A minibinder for COQ7, change by change

The target was COQ7, a ubiquinone biosynthesis protein from Alteromonas. Its site was a largely helical surface with a hydrophobic patch and several basic side chains. The binder was a three-helix protein of 63 residues. All structures and binding outcomes described here were predicted by computer, and none was measured.

Target sequence: MLFHAKSLEANYAKQVDKELRASHAGETGAVWIYRGAIVAEFVSSLFYITTTNNDIKRFTREHLKTERQHLAIFENEMPLFRGSFILPLWIAAGFITGFLPRLFGQNWFFYTIYRVEQFVDAHYDSQCKTLSALPIPPRNIIARFKHCQEEEQHHRDEALSLMTHPPSLVMRLWGIAVEKGSSAAVAVAKRI

Starting binder sequence: MNLKDATKNFAKDINDDNDDDDDKFFKTAMKAILSIVISAFGGDDSDDIMKELEELIDRYFKF

The two are predicted to dock like this:
């Protein structure tokens, strides 16, 4: 009885730690996606690479604010979990993921955001299911994940609605790379 | 291209919601990327362009 209870308590803490760490890393990456896009917007204005409009500017700035709020949610849960030891890698990955497609124009950027948010929605859904299966589900943490998930679903749908044409083959291959990279990042962040 | 006006206008757009320690790291990251881009596209004037741009970023970005 007592040995079993201690084992369940240790598994509970380990599972909460892993899921919070993954989401903290993911929201850090999301912040840096939009920061990368902002730098690409600046580069584009200096070198006349691509045009911008009020829709993409508003989208980027509003969603950066949202992702910073999500990041703060997870930072406030410390010390229930530790942050990833390789957080600088998640920052760099996020930056590149936002910078490169934004440099190629709004369709490349919105499609990238769509694929990222599609992955993030599925990941939050999986995290909520995992935590709900615990003997005593951490209801406050699950509520935070669902709140973030709902806002990411809105971001996903908005990004898709702002595309002016379907994604090309090259864009779709990039989207697959983003999805697989995001999946690998989550797996690593749960461990490191 | 007028670097001063472009940097000033862009900073005005960005300054509204960026005032924490994470924003300082963002400024450093932005300078690093701009250095790379300017080295690739700036030609013989790359060092002078980057020096001026760093000074303008430090001047006009709130963070």
């Amino acid at each position: 009885m007592l040995f079993h209870a201690k084992s369940l308590e240790a598994n509970y803490a380990k599972q909460v730690d892993k899921e919070l760490r993954a989401s903290h890393a993911g929201e850090t990456g999301a912040v840096w996606i939009y920061r990368g896009a902002i730098v690409a917007e600046f580069v584009s204005s200096l070198f006349y690479i691509t045009t911008t409009n009020n829709d993409i500017k508003r989208f980027t700035r509003e969603h950066l604010k949202t992702e910073r709020q999500h990041l703060a949610i997870f930072e406030n849960e410390m010390p229930l979990f530790r942050g990833s030891f390789i957080l600088p890698l998640w920052i760099a990955a996020g930056f590149i993921t936002g910078f490169l497609p934004r440099l190629f124009g709004q369709n490349w950027f919105f499609y990238t955001i769509y694929r990222v948010e599609q992955f993030v929605d599925a990941h939050y859904d999986s995290q909520c299911k995992t935590l709900s299966a615990l003997p005593i589900p951490p209801r406050n943490i699950i509520a935070r994940f669902k709140h973030c998930q709902e806002e990411e679903q809105h971001h996903r749908d908005e990004a898709l609605s702002l595309m002016t044409h379907p994604p090309s083959l090259v864009m779709r291959l990039w989207g697959i790379a983003v999805e697989k990279g995001s999946s690998a990042a989550v797996a690593v962040a749960k461990r490191i | 291209m007028n670097l001063k006006d472009a940097t000033k206008n862009f900073a005005k757009d960005i300054n509204d919601d960026n005032d924490d320690d994470d924003d300082k790291f963002f400024k450093t990251a932005m300078k690093a990327i701009l250095s790379i881009v300017i080295s690739a596209f700036g030609g013989d004037d790359s060092d002078d362009i980057m020096k001026e741009l760093e000074e303008l970023i430090d001047r006009y970005f709130k963070f």

At the outset, the binder's first two helices covered target Trp32, Ile38, Val39, Phe42, Val43 and Phe47, while binder aspartates paired with target Arg35, Lys57, Arg61 and Arg68. Each candidate was made from, and compared with, the working design, meaning the best sequence up to that point.

The first candidate changed binder Asp13 to Val and Ile14 to Ala in helix 1. Asp13 had formed salt bridges with target Lys57 and Arg61, close to the like-charged Glu41, and Ile14 had touched target Ile38. This was a far poorer predicted binder and was dropped. It could not be placed reliably on the target, perhaps because charge pairing and hydrophobic bulk were removed together.

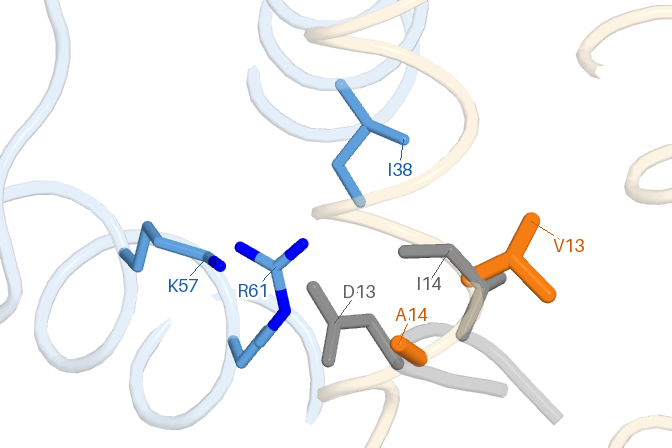
Binder Asp13 to Val and Ile14 to Ala are overlaid on the earlier pose, with old side chains gray, new ones orange, and target Ile38, Lys57 and Arg61 blue. Throughout, dashed lines are the polar contacts of just the one model drawn; the discussion ignores those that don't recur across predictions.

The second candidate changed binder Leu56 to Ile, at a helix 3 position without lasting target contact. Predicted binding was poorer and the pose uncertain, so leucine stayed. Contacts did not explain this, although beta-branched isoleucine generally suits helices less well.

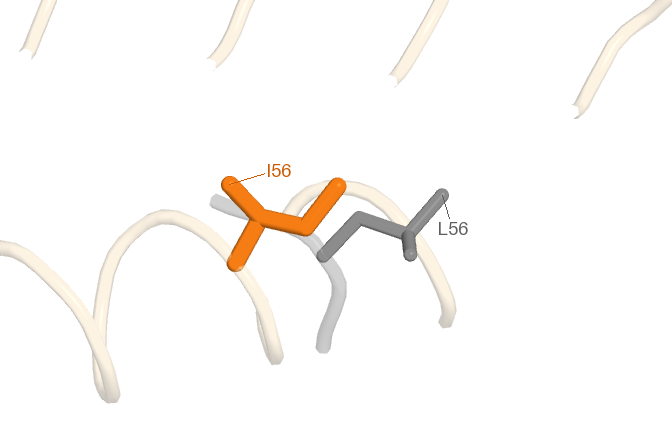
Binder Leu56 to Ile is overlaid on the earlier pose, with no target residue near enough to draw.

Next came binder Ile14 to Lys and Phe26 to Trp. Both old residues had touched target Ile38, and Phe26, in helix 2, also lay against Trp32, Arg35 and Val39. The pair gave a poorer predicted binder and was set aside. No dependable pose emerged. Lysine may have been unwelcome near a basic surface, or tryptophan too large.

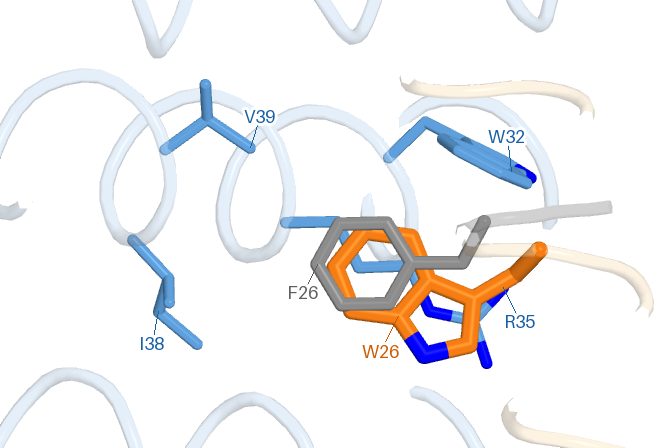
Binder Phe26 to Trp is shown with target Trp32, Arg35, Ile38 and Val39.

In helix 2, binder Phe25 to Tyr was combined with Leu34 to Tyr. Phe25 had rested against target Trp32 and Ile91, and Leu34 against target Phe42. The candidate was rejected as a poorer predicted binder. Its placement was unresolved, but burying hydroxyl groups against nonpolar side chains could have been costly.

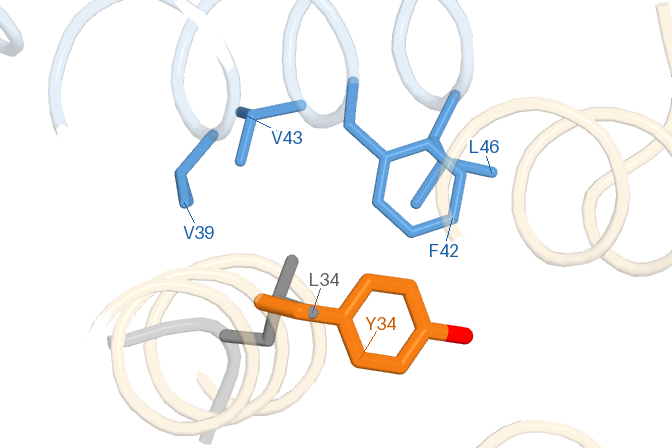
Binder Leu34 to Tyr is overlaid on the earlier pose beside target Val39, Phe42, Val43 and Leu46.

The fifth candidate carried binder Phe10 to Tyr and Asp22 to Gln. Phe10, in helix 1, had met target Ile38, Glu41 and Phe42, while Asp22, in helix 2, had paired with target Arg35. It proved a poorer predicted binder, and neither change was kept. Without a trustworthy pose, the added hydroxyl and the missing charge both remained possible causes.

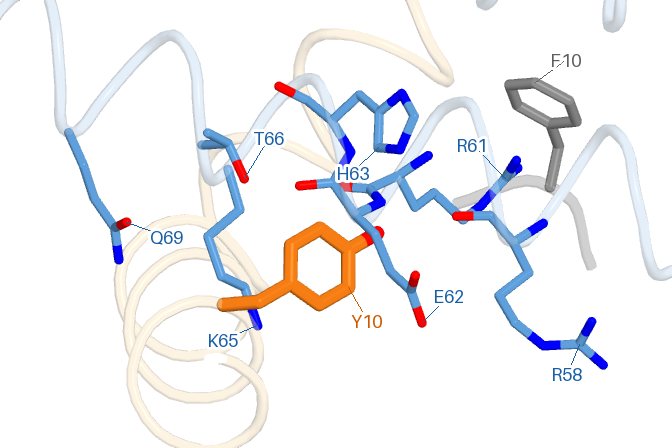
Binder Phe10 to Tyr is overlaid on the earlier pose, with target residues including Arg58, Arg61, Glu62 and Lys65.

Binder Asp13 to Pro was then tried with Asp20 to Ser. Asp13 had made salt bridges to target Lys57 and Arg61, and Asp20, early in helix 2, to target Arg68. The result was a poorer predicted binder, so the working design stood. Its position on the target was uncertain. Both changes removed a negative charge, and proline, lacking a backbone amide hydrogen, may also have disturbed helix 1.

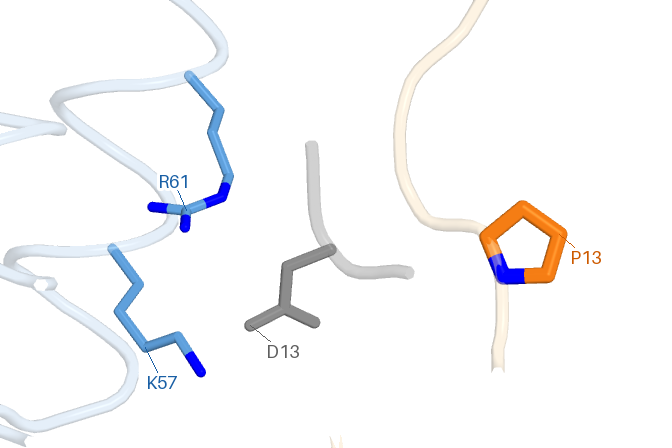
Binder Asp13 to Pro is overlaid on the earlier pose near target Lys57 and Arg61.

The seventh candidate changed binder Asp13 to Glu, opposite target Lys57 and Arg61, and Phe26 to Glu, where the ring had touched target Trp32, Arg35, Ile38 and Val39. It was a poorer predicted binder and was discarded. No reliable arrangement was found. A carboxylate was plausibly a weak substitute for the ring, though the longer acid at position 13 could also have mattered.

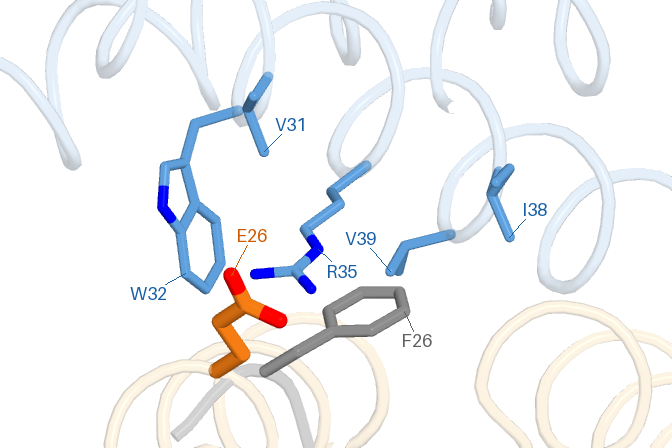
Binder Phe26 to Glu is overlaid on the earlier pose among target Val31, Trp32, Arg35, Ile38 and Val39.

The eighth candidate changed binder Asp17 to Asn and Lys51 to Ala. Asp17, in helix 1, had a backbone hydrogen bond with target Arg68, whereas Lys51, in helix 3, had no regular target partner. This was a better predicted binder and became the working design. Asn17 kept the hydrogen bond and reached target Leu64, while Ala51 stayed off the interface. The binder shifted, bringing its Leu3, Ala6 and Phe10 against target Leu46, Phe42 and Val39, respectively. Binder Asp13, Ile14 and Asp23 lost their respective contacts with target Lys57, Ile38 and Arg35. Broader hydrophobic coverage may have outweighed those losses, but neither change could be credited alone.

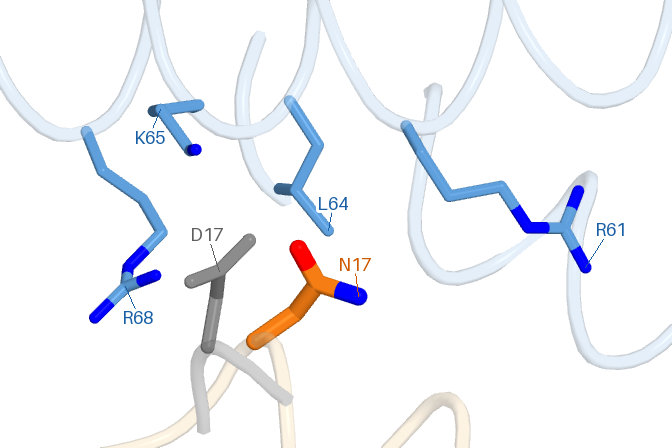
Binder Asp17 to Asn is shown with target Arg61, Leu64, Lys65 and Arg68.

Binder Lys4 to Tyr in helix 1 and Lys24 to Arg in helix 2 followed. Neither lysine had consistently touched the target. A poorer predicted binder resulted, and both lysines were retained. The new side chains also found no partner. Elsewhere, binder Met1 gained target Leu46 and binder Asp22 gained salt bridges, while binder Asn17 and Phe41 parted from target Leu64 and Val43. This mixed exchange offered no clear explanation.

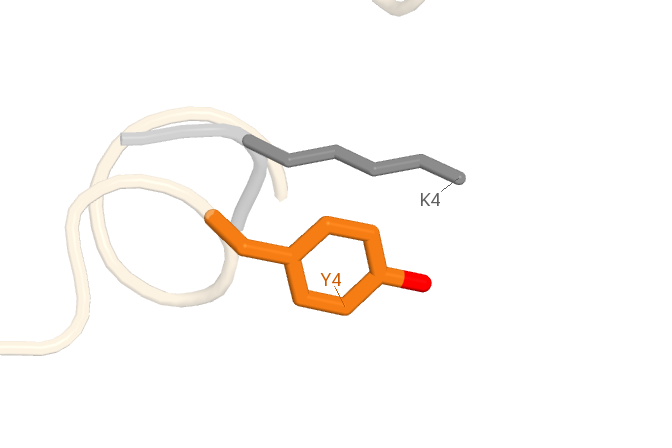
Binder Lys4 to Tyr is shown, with no target residue within drawing distance.

The tenth candidate changed binder Leu3 to Ile and Ala6 to Ile, where helix 1 had touched target Leu46 and Phe42, respectively. Both changes were carried forward, since it was a better predicted binder. Ile3 only grazed target Leu46, but Ile6 settled against Ser45 and Leu46. As the pose moved, binder Phe10 traded target Val39 for Glu41, binder Ile14 regained target Ile38, and binder Asn17 left target Leu64 and Arg68 for Arg61. Ile6 may have filled space that alanine could not, although it was not tested separately.

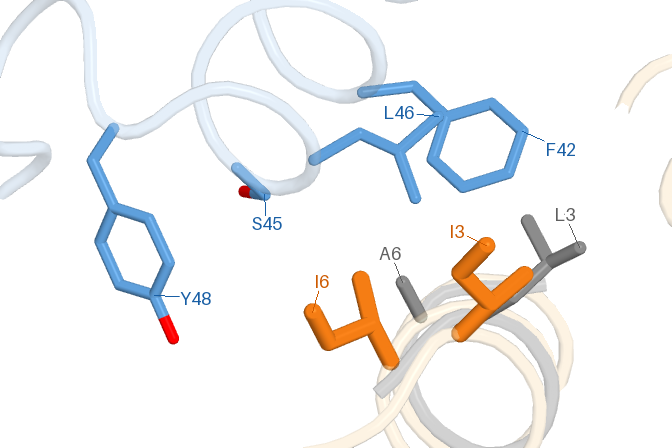
Binder Leu3 to Ile and Ala6 to Ile are shown with target Phe42, Ser45, Leu46 and Tyr48.

Next, binder Asn15 to Arg in helix 1 was paired with Phe63 to Val at the C-terminus. Neither old residue had a persistent target contact. This candidate was a far better predicted binder and took over as the working design. Arg15 and Val63 likewise stayed out of the interface. Binder Ile3 closed onto target Leu46, binder Ile6 added target Phe42, and binder Asn17 gained a backbone hydrogen bond with target Lys65. Meanwhile, binder Thr7 and Ile14 loosened from target Phe42 and Ile38, and binder Asp23 lost a salt bridge to target Arg35. The effect was presumably indirect, and the contacts did not account for its size.

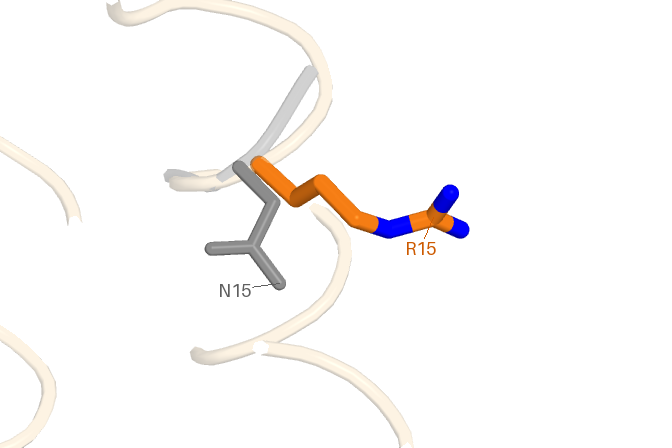
Binder Asn15 to Arg is shown, with no target residue close enough to include.

The twelfth candidate carried binder Thr7 to Trp and Leu34 to Val. Thr7, in helix 1, had brushed target Phe42, and Leu34 had lain against Phe42 and Leu46. It was a much poorer predicted binder and went no further. The complex could not be modelled with confidence. Tryptophan may have crowded the space around target Phe42, or valine may have fitted there less well than leucine.

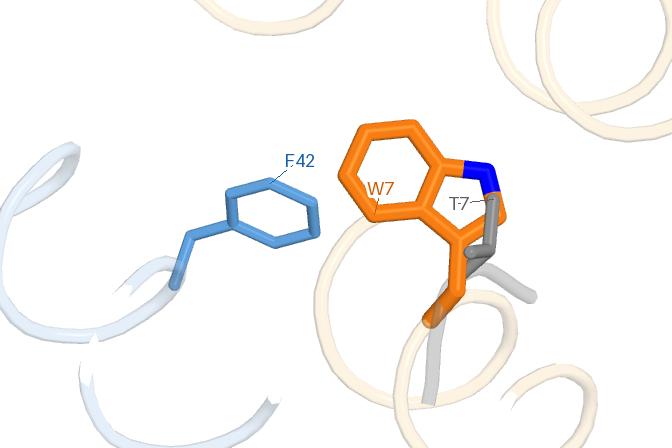
Binder Thr7 to Trp is shown beside target Phe42.

Binder Thr7 to Leu was then combined with Asp19 to Glu. Thr7 had lightly touched target Phe42, and Asp19, in a loop, had paired with target Arg68. Predicted binding came out poorer, leaving the working design unchanged. Leu7 found no lasting contact, while Glu19 kept the salt bridge and lay along Arg68. Binder Asn17 and Asp22 lost their holds on target Lys65 and Leu64. As with tryptophan, extra bulk at position 7 might have been unhelpful, but both substitutions came with another change.

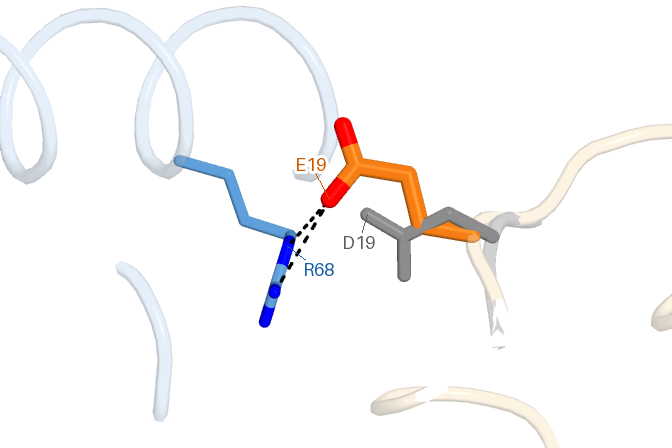
Binder Asp19 to Glu is shown beside target Arg68.

The fourteenth candidate changed binder Phe26 to Leu and Val37 to Met in helix 2. Phe26 had by then spanned target Arg35, Ile38, Val39 and Leu64, and Val37 had met target Phe47. A far poorer predicted binder, it was not adopted. The binder sat in a different pose, with Leu26 reaching only Arg35 and Ile38, and Met37 not engaging the target. All three replacements of Phe26 had thus accompanied setbacks, suggesting that its flat ring and size suited this spot, though none was tested alone.

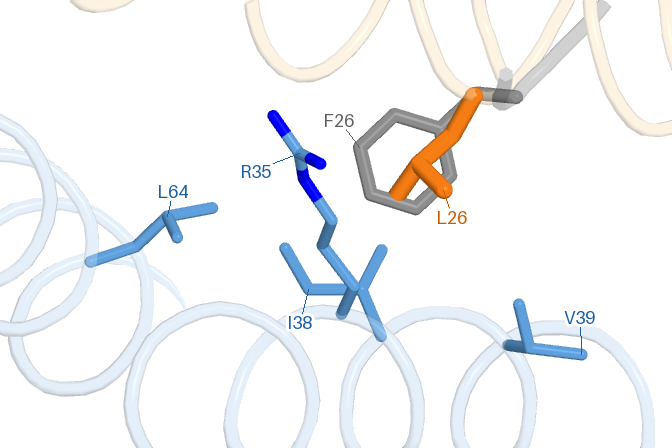
Binder Phe26 to Leu is shown with target Arg35, Ile38, Val39 and Leu64.

Binder Asp23 to Gln was tried by itself, at a helix 2 position that no longer had a stable target partner. It yielded a better predicted binder and entered the working design. Gln23 had no partner either, but binder Asp21 gained a backbone hydrogen bond with target Arg35, while binder Asn17 lost its bond with target Lys65. Removing an unpaired charge from a run of aspartates may have eased repulsion and steadied the helix.

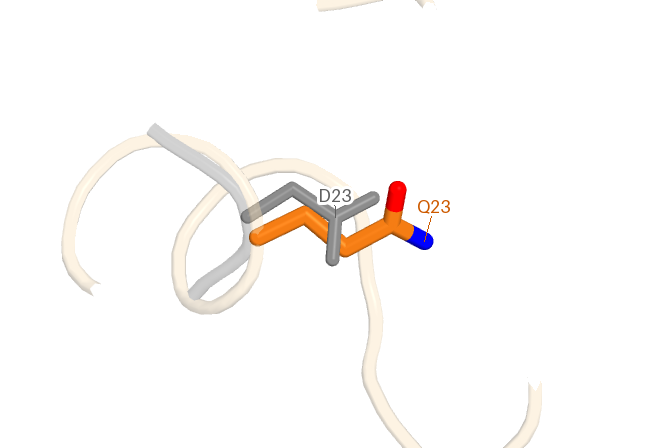
Binder Asp23 to Gln is shown, with no target residue near enough to appear.

The sixteenth candidate changed binder Ile14 to Leu and Ile33 to Val. Ile14 had skimmed target Ile38 and Arg61, and Ile33, in helix 2, had rested on target Phe42 and Val43. It was about as good a predicted binder as the working design, which was retained. Leu14 met Ile38 more fully, and Val33 kept both partners. Binder Phe10 traded target Ile38 for Glu41, from which binder Asp13 drew away. These conservative changes apparently preserved the overall fit.

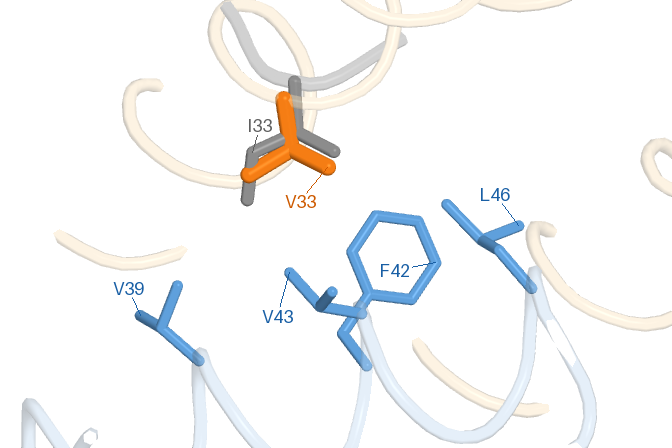
Binder Ile33 to Val is shown with target Val39, Phe42, Val43 and Leu46.

The best design overall was the fifteenth candidate, a far better predicted binder than the start, with a confidently modelled interface. It carried Leu3 to Ile, Ala6 to Ile, Asn15 to Arg, Asp17 to Asn, Asp23 to Gln, Lys51 to Ala and Phe63 to Val.

Final binder sequence: MNIKDITKNFAKDIRDNNDDDDQKFFKTAMKAILSIVISAFGGDDSDDIMAELEELIDRYFKV

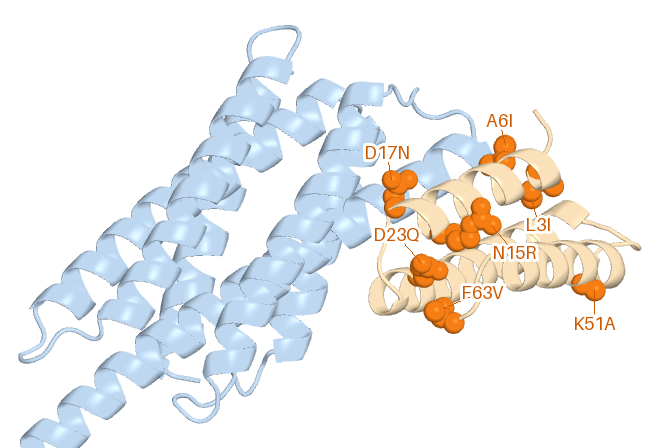
The whole final complex is shown with the target pale blue, the binder pale orange, and side chains that differ from the start as orange spheres.

For this target, the predictions favored a hydrophobic face bordered by acids. On helix 1, aliphatic Ile3 and Ile6 covered target Leu46, with Ile6 also reaching Phe42 and Ser45, and aromatic Phe10 met target Ile38 and Phe42. On helix 2, the rings of Phe25 and Phe26 together covered target Trp32, Arg35, Ile38, Val39, Leu64 and Phe95. The binder's nonpolar Met30, Ile33, Leu34, Val37 and Phe41 continued that face across target Phe42, Val43, Leu46 and Phe47.

At the border, the predictions favored acids with a basic partner: binder Asp13 with target Arg61, and binder Asp19, Asp21 and Asp22 around target Arg35 and Arg68. Neutral amides suited binder positions 17 and 23, though only the latter was isolated, and similar aliphatic residues were tolerated together at 14 and 33. The changes to avoid, inferred from paired changes, were replacing binder Phe26 or Asp13, resizing Leu34, enlarging Thr7, and adding polar groups to the hydrophobic face. Positions outside the interface also called for care, since even binder Leu56 to Ile alone weakened predicted binding.